Substitutions in a nanobody against Cyanophora ribosomal protein bS6c

The target, small ribosomal subunit protein bS6c from Cyanophora: MQVITLQKPSKKITYRTTYILKPSLTEEEITKEIEDYQKLLIDNGAEDIIIENTGKCRLAYLINKQNDGIYFQITYRGANTLVNILQRRMRLSINTLRYQTFKV

The starting binder, a 120-residue nanobody: EVQLAESGGGLVEPGGSLRLSCAASGRISNILNVGWGRQAPGKQRELVATIYSAGATTYVDSVKGRFTISRDNAKNTVYLQMNSLKPEDTAVYYCNAQYISSGGGVENSWGQGTQVTVSS

Predicted starting complex, target first:
């Protein structure tokens, strides 16, 4: 018999996480890192995932005045818990130098 | 970089089916996702289906349950199976890929398009 749990639907909100990867990564290493973030989000119920290269100038103003790295933006829709899940993975990644998340 | 070649378009009656194919070549190891966009006469191009490198798929509401995107990794080919076609599905269909290019940026590649016409 399956355990029945009562769960209220979470409001889904669009978030945008801007992050910086080490400049020394190869294209294949960059691809793998992004695939891992994409998979993490998908596995945790994210929708509408969009990945963009956001250009150095805009990220420098939003994150800090120094920008040594490769700048990415991932936009995703889901429960607010997704932000914590993604940011914890980024915090533990040796390849992700900085990250910041905004509600869209 | 990444080159995309579509095929499989044509003329079909309402309720019919077509399968579109998109063969990718070039720097294919760095593809993040492949999808299909369409542009009807007088309308903006819209992305209707996407398959991500991790295997998940997304669809716009107007095609859910009728269109299925799938991938054959051995052939580097993505398919769009279109069932229960309607006249409003008439458009040029374009394959799209997002990938990590030389230098580490995200780039988009679009194919040349294949015409799908649904009419009685």

The site combined a helical face of the target, from Glu27 to Asp43, with neighbouring strands carrying Ile51 to Asn53 and Phe72. The binder's CDR1 and CDR2 lay along the helix, while CDR3 bridged helix and strands. Residues are numbered sequentially along each chain, without an antibody numbering scheme.

All structures and binding effects here were model predictions, and experiments might show something different. Each variant carried one substitution and was compared with its parent, the best design up to that point.

The predicted binding outlook for V106I was negative. The binder's Val106, in CDR3, had rested against the target's Asn53 and Phe72. Isoleucine adds just one carbon, yet the variant could not be placed reliably on the target, so any problem of fit remained a guess.

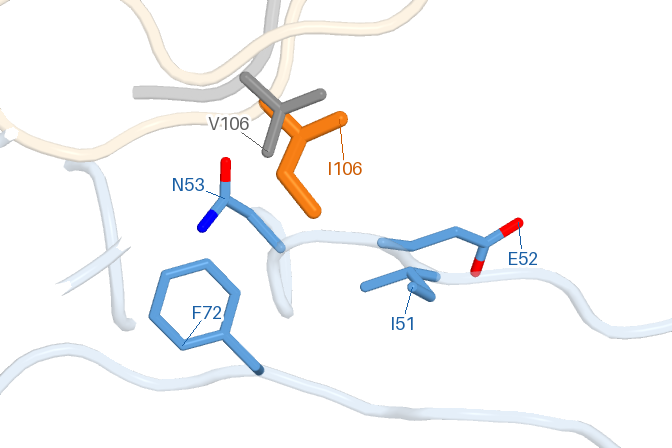
V106I beside the target's Ile51, Glu52, Asn53 and Phe72, with the old side chain gray, the new one orange and target residues blue. Throughout, dashed lines are the polar contacts of just the one model drawn; some don't hold up in repeat predictions, and the text doesn't count them.

What V106H did was lower predicted affinity sharply. Again no dependable complex emerged. A bulky, polar imidazole was probably a poor replacement for a compact hydrocarbon against the ring of the target's Phe72.

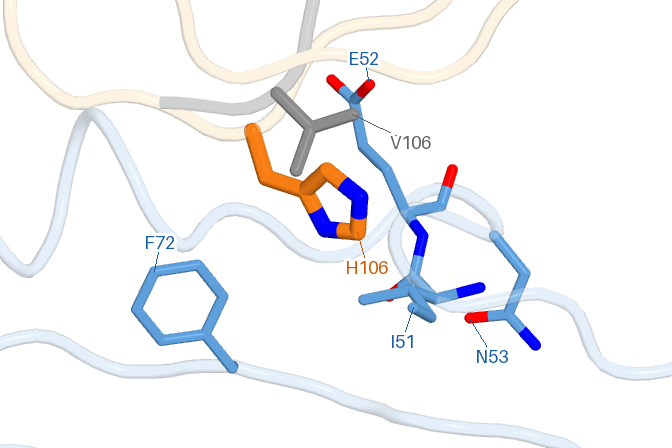
V106H with the target's Ile51, Glu52, Asn53 and Phe72.

S101H pushed predicted binding far downward. Ser101, in CDR3, had only grazed the target's Glu27, and the variant's binding mode was uncertain. With so little contact to lose, an effect on the loop's shape seemed plausible.

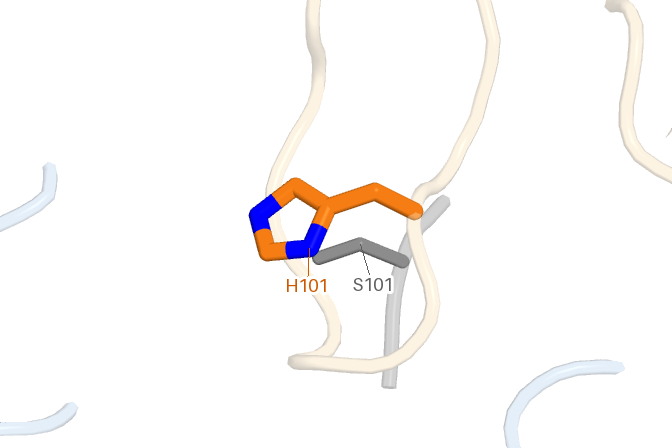
S101H, with no target residue near enough to draw.

The complex bearing Y52D was predicted to be looser than the parent's. In CDR2, Tyr52 had lain against the target's Gln38 and Ile42 and hydrogen-bonded to the backbone of Ile49. The variant had no trustworthy placement. Aspartate lacks the ring's reach and surface, and would probably bring an unwelcome charge near Ile42.

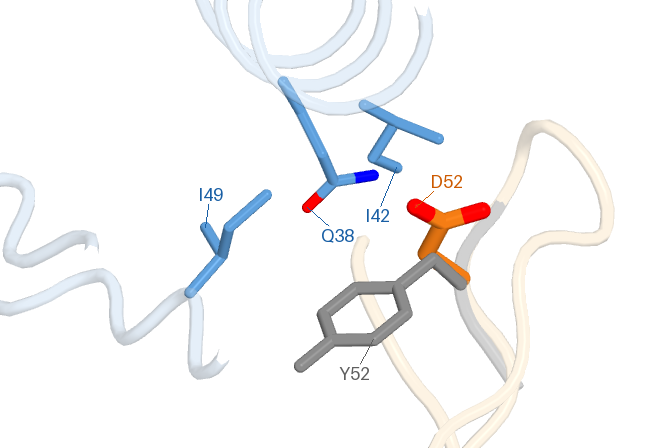
Y52D laid onto the earlier design's pose, with the target's Gln38, Ile42 and Ile49.

For S101T, the computed outlook was unfavorable, and the docking was again unresolved. Threonine keeps the hydroxyl but branches next to the backbone. Together with the histidine result, this suggested that the loop preferred a small residue here, despite its marginal contact with the target's Glu27.

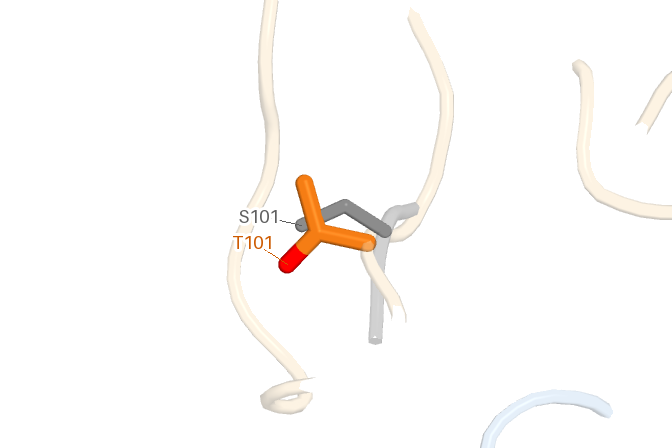
S101T, with no target residue within drawing distance.

I31H reduced the modelled affinity. The binder's Ile31, in CDR1, had merely brushed the target's Glu35, and the variant gave no clear bound arrangement. The contacts did not explain the loss, though isoleucine may have supported the loop itself.

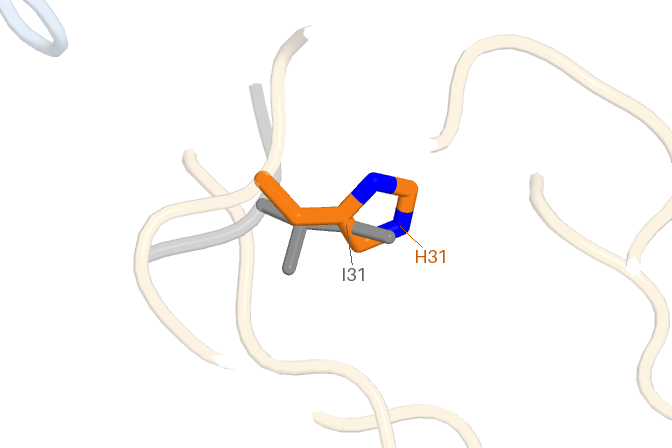
I31H, shown without target residues because none lay close enough.

N30G moved predicted binding downward. The binder's Asn30, also in CDR1, had leaned on the target's Glu27, and the variant's position was left in doubt. Glycine removes the side chain and frees the backbone, either of which could have mattered.

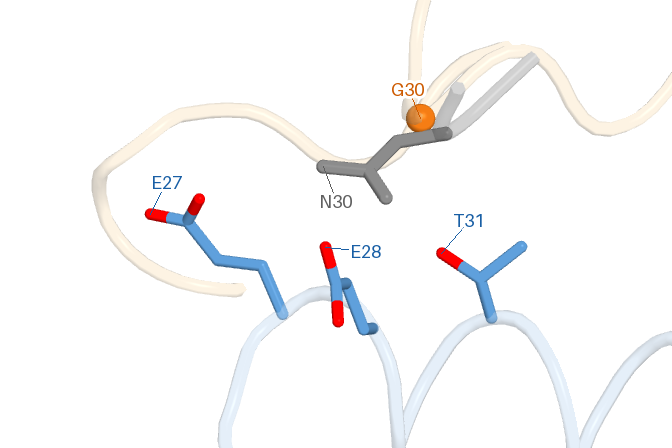
N30G near the target's Glu27, Glu28 and Thr31.

With V106T, the modelled complex was looser than the parent's, and its geometry was unreliable. Threonine has nearly valine's shape but swaps a methyl for a hydroxyl, which suggested that the spot beside the target's Phe72 favored a nonpolar group.

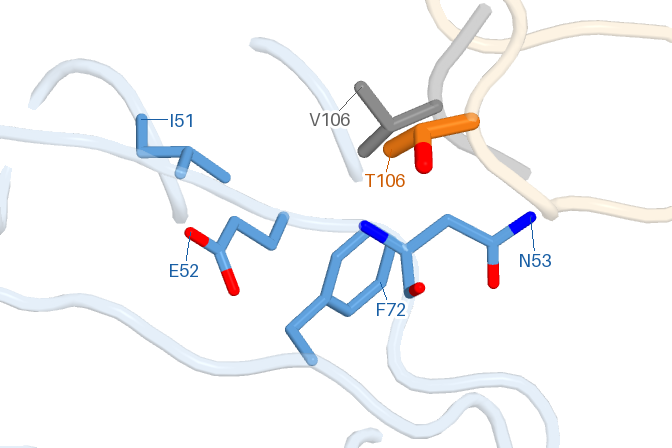
V106T against the target's Ile51, Glu52, Asn53 and Phe72.

The predicted outlook for A54L was strongly positive. Ala54, in CDR2, had touched only the target's Lys39, whereas leucine reached both Lys39 and Glu35, one helical turn apart. The binder's Asn33 also gained a hydrogen bond to the target's Gln38. Glutamate and lysine have hydrocarbon stems beneath their charged tips, and leucine probably profited from covering them. This variant became the parent.

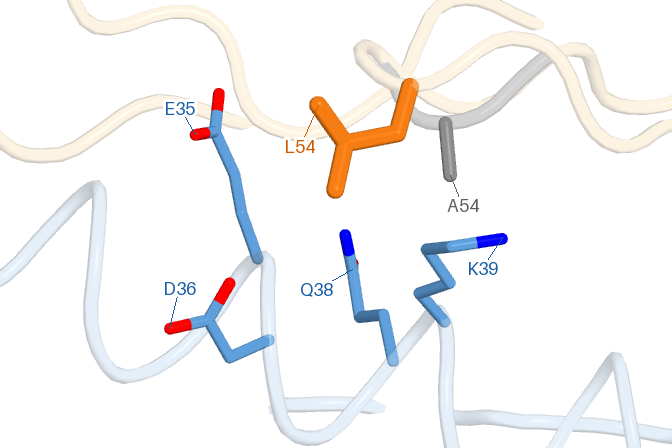
A54L with the target's Glu35, Asp36, Gln38 and Lys39.

On this new parent, V106I lowered predicted affinity. Val106 now lay against the target's Ile51, Glu52, Asn53 and Phe72. Isoleucine kept these partners and added a backbone hydrogen bond to Asn53, while the binder's Ile100 reached the target's Ile34. The added contacts left the decline unexplained.

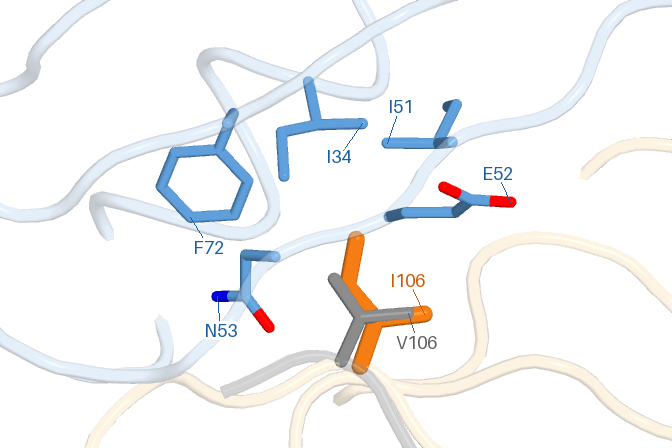
V106I with the target's Ile34, Ile51, Glu52, Asn53 and Phe72.

I100L drove predicted binding steeply downward. Ile100, in CDR3, had sat against Glu27, Ile30 and Thr31 of the target helix, and no convincing complex was obtained with leucine. The two are equally large and similarly hydrophobic, so the position of the branch probably mattered, either for packing or for the loop's conformation.

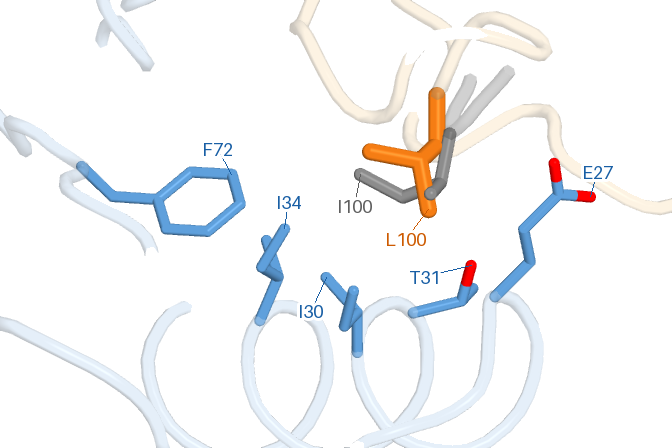
I100L among the target's Glu27, Ile30, Thr31, Ile34 and Phe72.

The complex carrying G105H was predicted to be tighter than the parent's. Histidine, like the glycine before it, only skimmed the target's Asn53. The gains came elsewhere in CDR3, where Ile100 reached the target's Ile34 and the Gly104 backbone hydrogen-bonded to Asn53. Replacing a flexible glycine may have steadied the loop. G105H was carried forward alongside A54L.

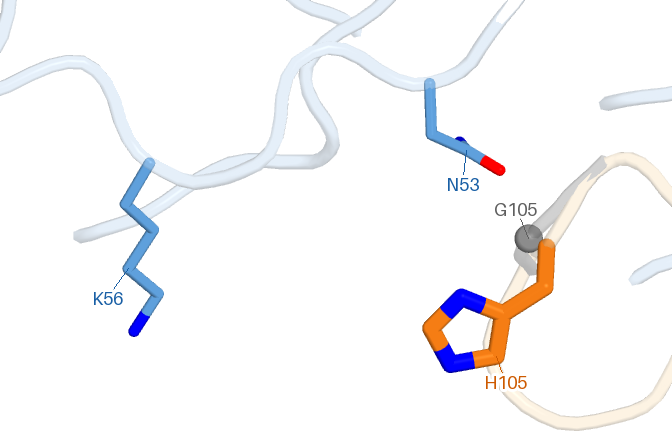
G105H near the target's Asn53 and Lys56.

Repeated on this background, I100L had a strongly negative predicted outlook. Ile100 had by now added the target's Ile34 to Glu27, Ile30 and Thr31, and leucine once more left the binding mode undetermined. This reinforced the inference that the position needed isoleucine's particular shape.

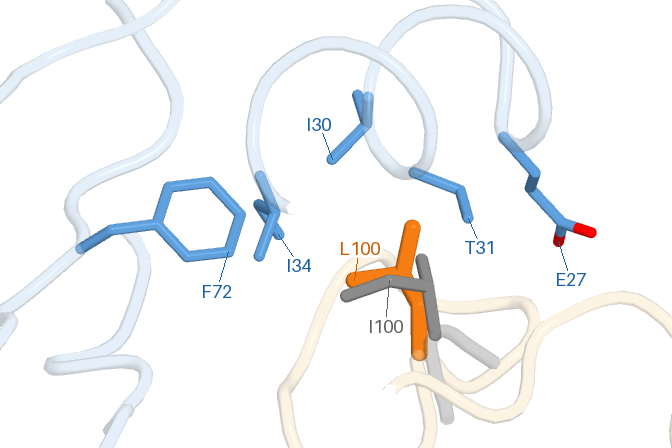
I100L with the target's Glu27, Ile30, Thr31, Ile34 and Phe72.

V106I, on the same parent, left predicted affinity about unchanged. Both side chains contacted the target's Ile51, Glu52, Asn53 and Phe72, and both variants had the backbone hydrogen bond to Asn53. The binder's Asn30 gained a hydrogen bond to the target's Glu27, while Asn33 lost its bond to Gln38. The cost of the extra carbon apparently depended on the surrounding loop, and valine was kept.

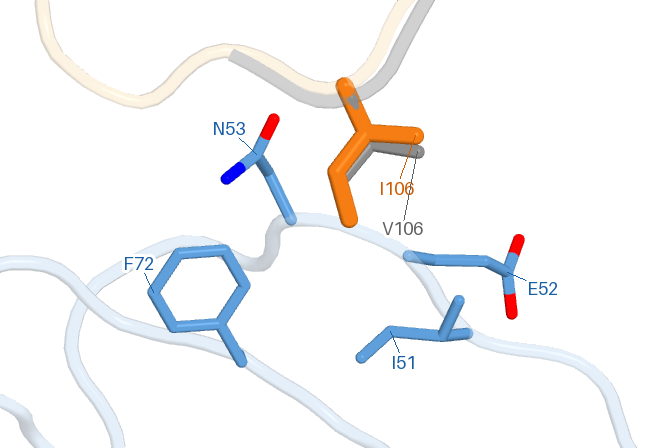
V106I beside the target's Ile51, Glu52, Asn53 and Phe72.

G104Y sent predicted binding downward. Tyrosine preserved glycine's backbone hydrogen bond to the target's Asn53 and added contacts with Thr26, Glu27, Ile30 and Lys56. However, the binder's Asn30 lost a hydrogen bond to the target's Thr31, and Ile100 came away from Ile34. The ring may have made room for itself at the expense of better interactions.

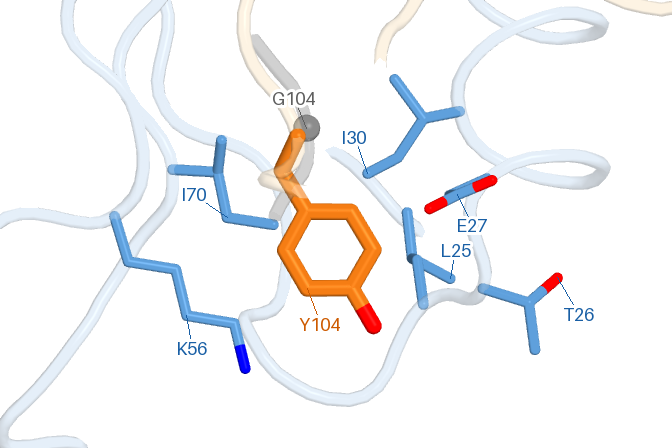
G104Y with the target's Leu25, Thr26, Glu27, Ile30, Lys56 and Ile70.

With V106T on this parent, the complex was predicted to be much looser. Threonine kept the target's Ile51 and Phe72 and made additional hydrogen bonds to Asn53, but gave up valine's packing against Glu52 and Asn53. Elsewhere, the binder's Asn30 bonded to Glu27, Ile100 met Phe72 and His105 settled against Asn53, while Asn33 lost its bond to Gln38. A buried hydroxyl must shed water, and the new bonds probably did not repay that cost.

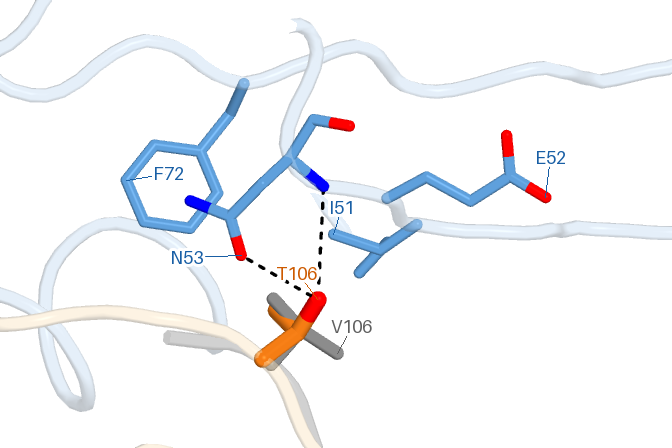
V106T with the target's Ile51, Glu52, Asn53 and Phe72.

The computed binding outlook for A56P was positive. In CDR2, proline rested on the target's Ile42 just as alanine had. The binder's Asn33 lost its hydrogen bond to the target's Gln38, so that bond appeared dispensable. Proline offers more nonpolar surface and restricts the backbone, and either might explain the gain. This variant became the parent.

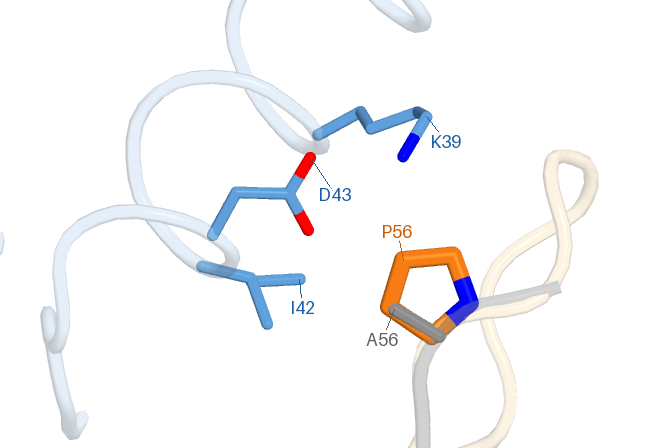
A56P beside the target's Lys39, Ile42 and Asp43.

S102L kept predicted affinity about where it was. The backbone of Ser102, in CDR3, had hydrogen-bonded to the target's Glu27, which leucine only grazed. The binder's Gly103 took over that bond, and Asn33 and the Leu32 backbone bonded to the target's Gln38, but the salt bridge from the binder's Arg27 to Glu27 disappeared. Gains and losses seemed to cancel, and serine stayed.

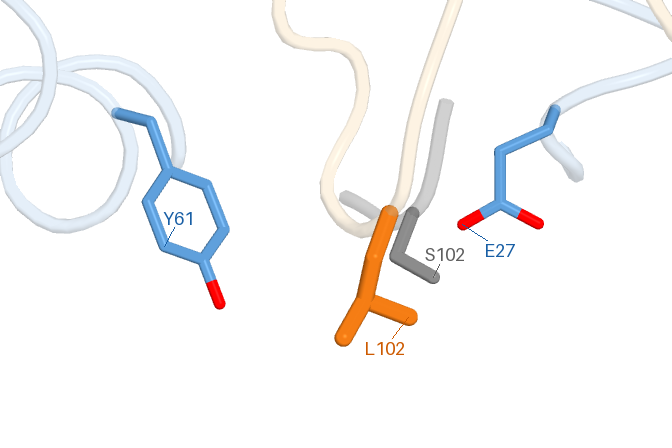
S102L with the target's Glu27 and Tyr61.

The best design carried A54L, A56P and G105H. It was predicted to bind far better than the starting nanobody, and its interface was modelled with confidence.

Its sequence: EVQLAESGGGLVEPGGSLRLSCAASGRISNILNVGWGRQAPGKQRELVATIYSLGPTTYVDSVKGRFTISRDNAKNTVYLQMNSLKPEDTAVYYCNAQYISSGGHVENSWGQGTQVTVSS

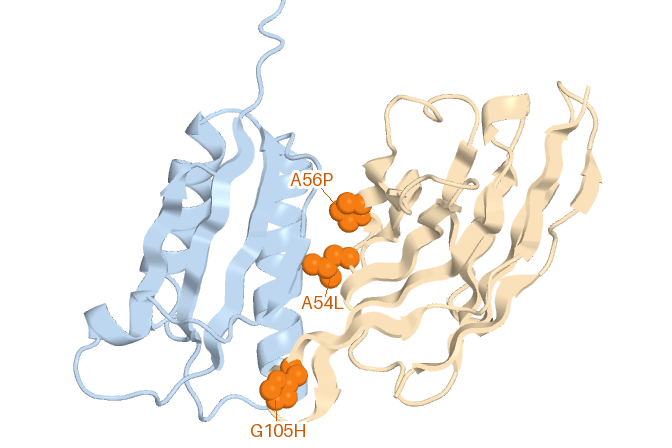
The final complex, with the target pale blue, the binder pale orange and the side chains that differ from the start as orange spheres.

Overall, the predictions favored well-fitted nonpolar side chains along the target helix. Binder position 100 did best with isoleucine, covering Glu27, Ile30, Thr31 and Ile34, with Leu32 alongside on Thr31 and Ile34. Further along, they favored the Tyr52 ring on Gln38 and Ile42, leucine at 54 across Glu35 and Lys39, and proline at 56 on Ile42. Against the target's strands, position 106 was best served by a compact, nonpolar valine, with isoleucine at most its equal.

Polar contacts framed this packing. The binder's Arg27 and Ser102 backbone engaged the target's Glu27, Asn30 bonded to Thr31, Ser53 to Glu35, Gln98 to the Ile51 backbone, and the backbones of Gly104 and Val106 to Asn53. Several of these positions were never varied, so their individual worth remained unknown.

In the binder's loops, the predictions favored keeping Asn30, Ile31, Ser101 and Gly104, and placing histidine at 105. They argued against aspartate at 52, leucine at 100, polar side chains at 106 and added bulk at 101 or 104. Extra contacts alone were a poor guide, since several variants gained them and were still predicted to bind less well.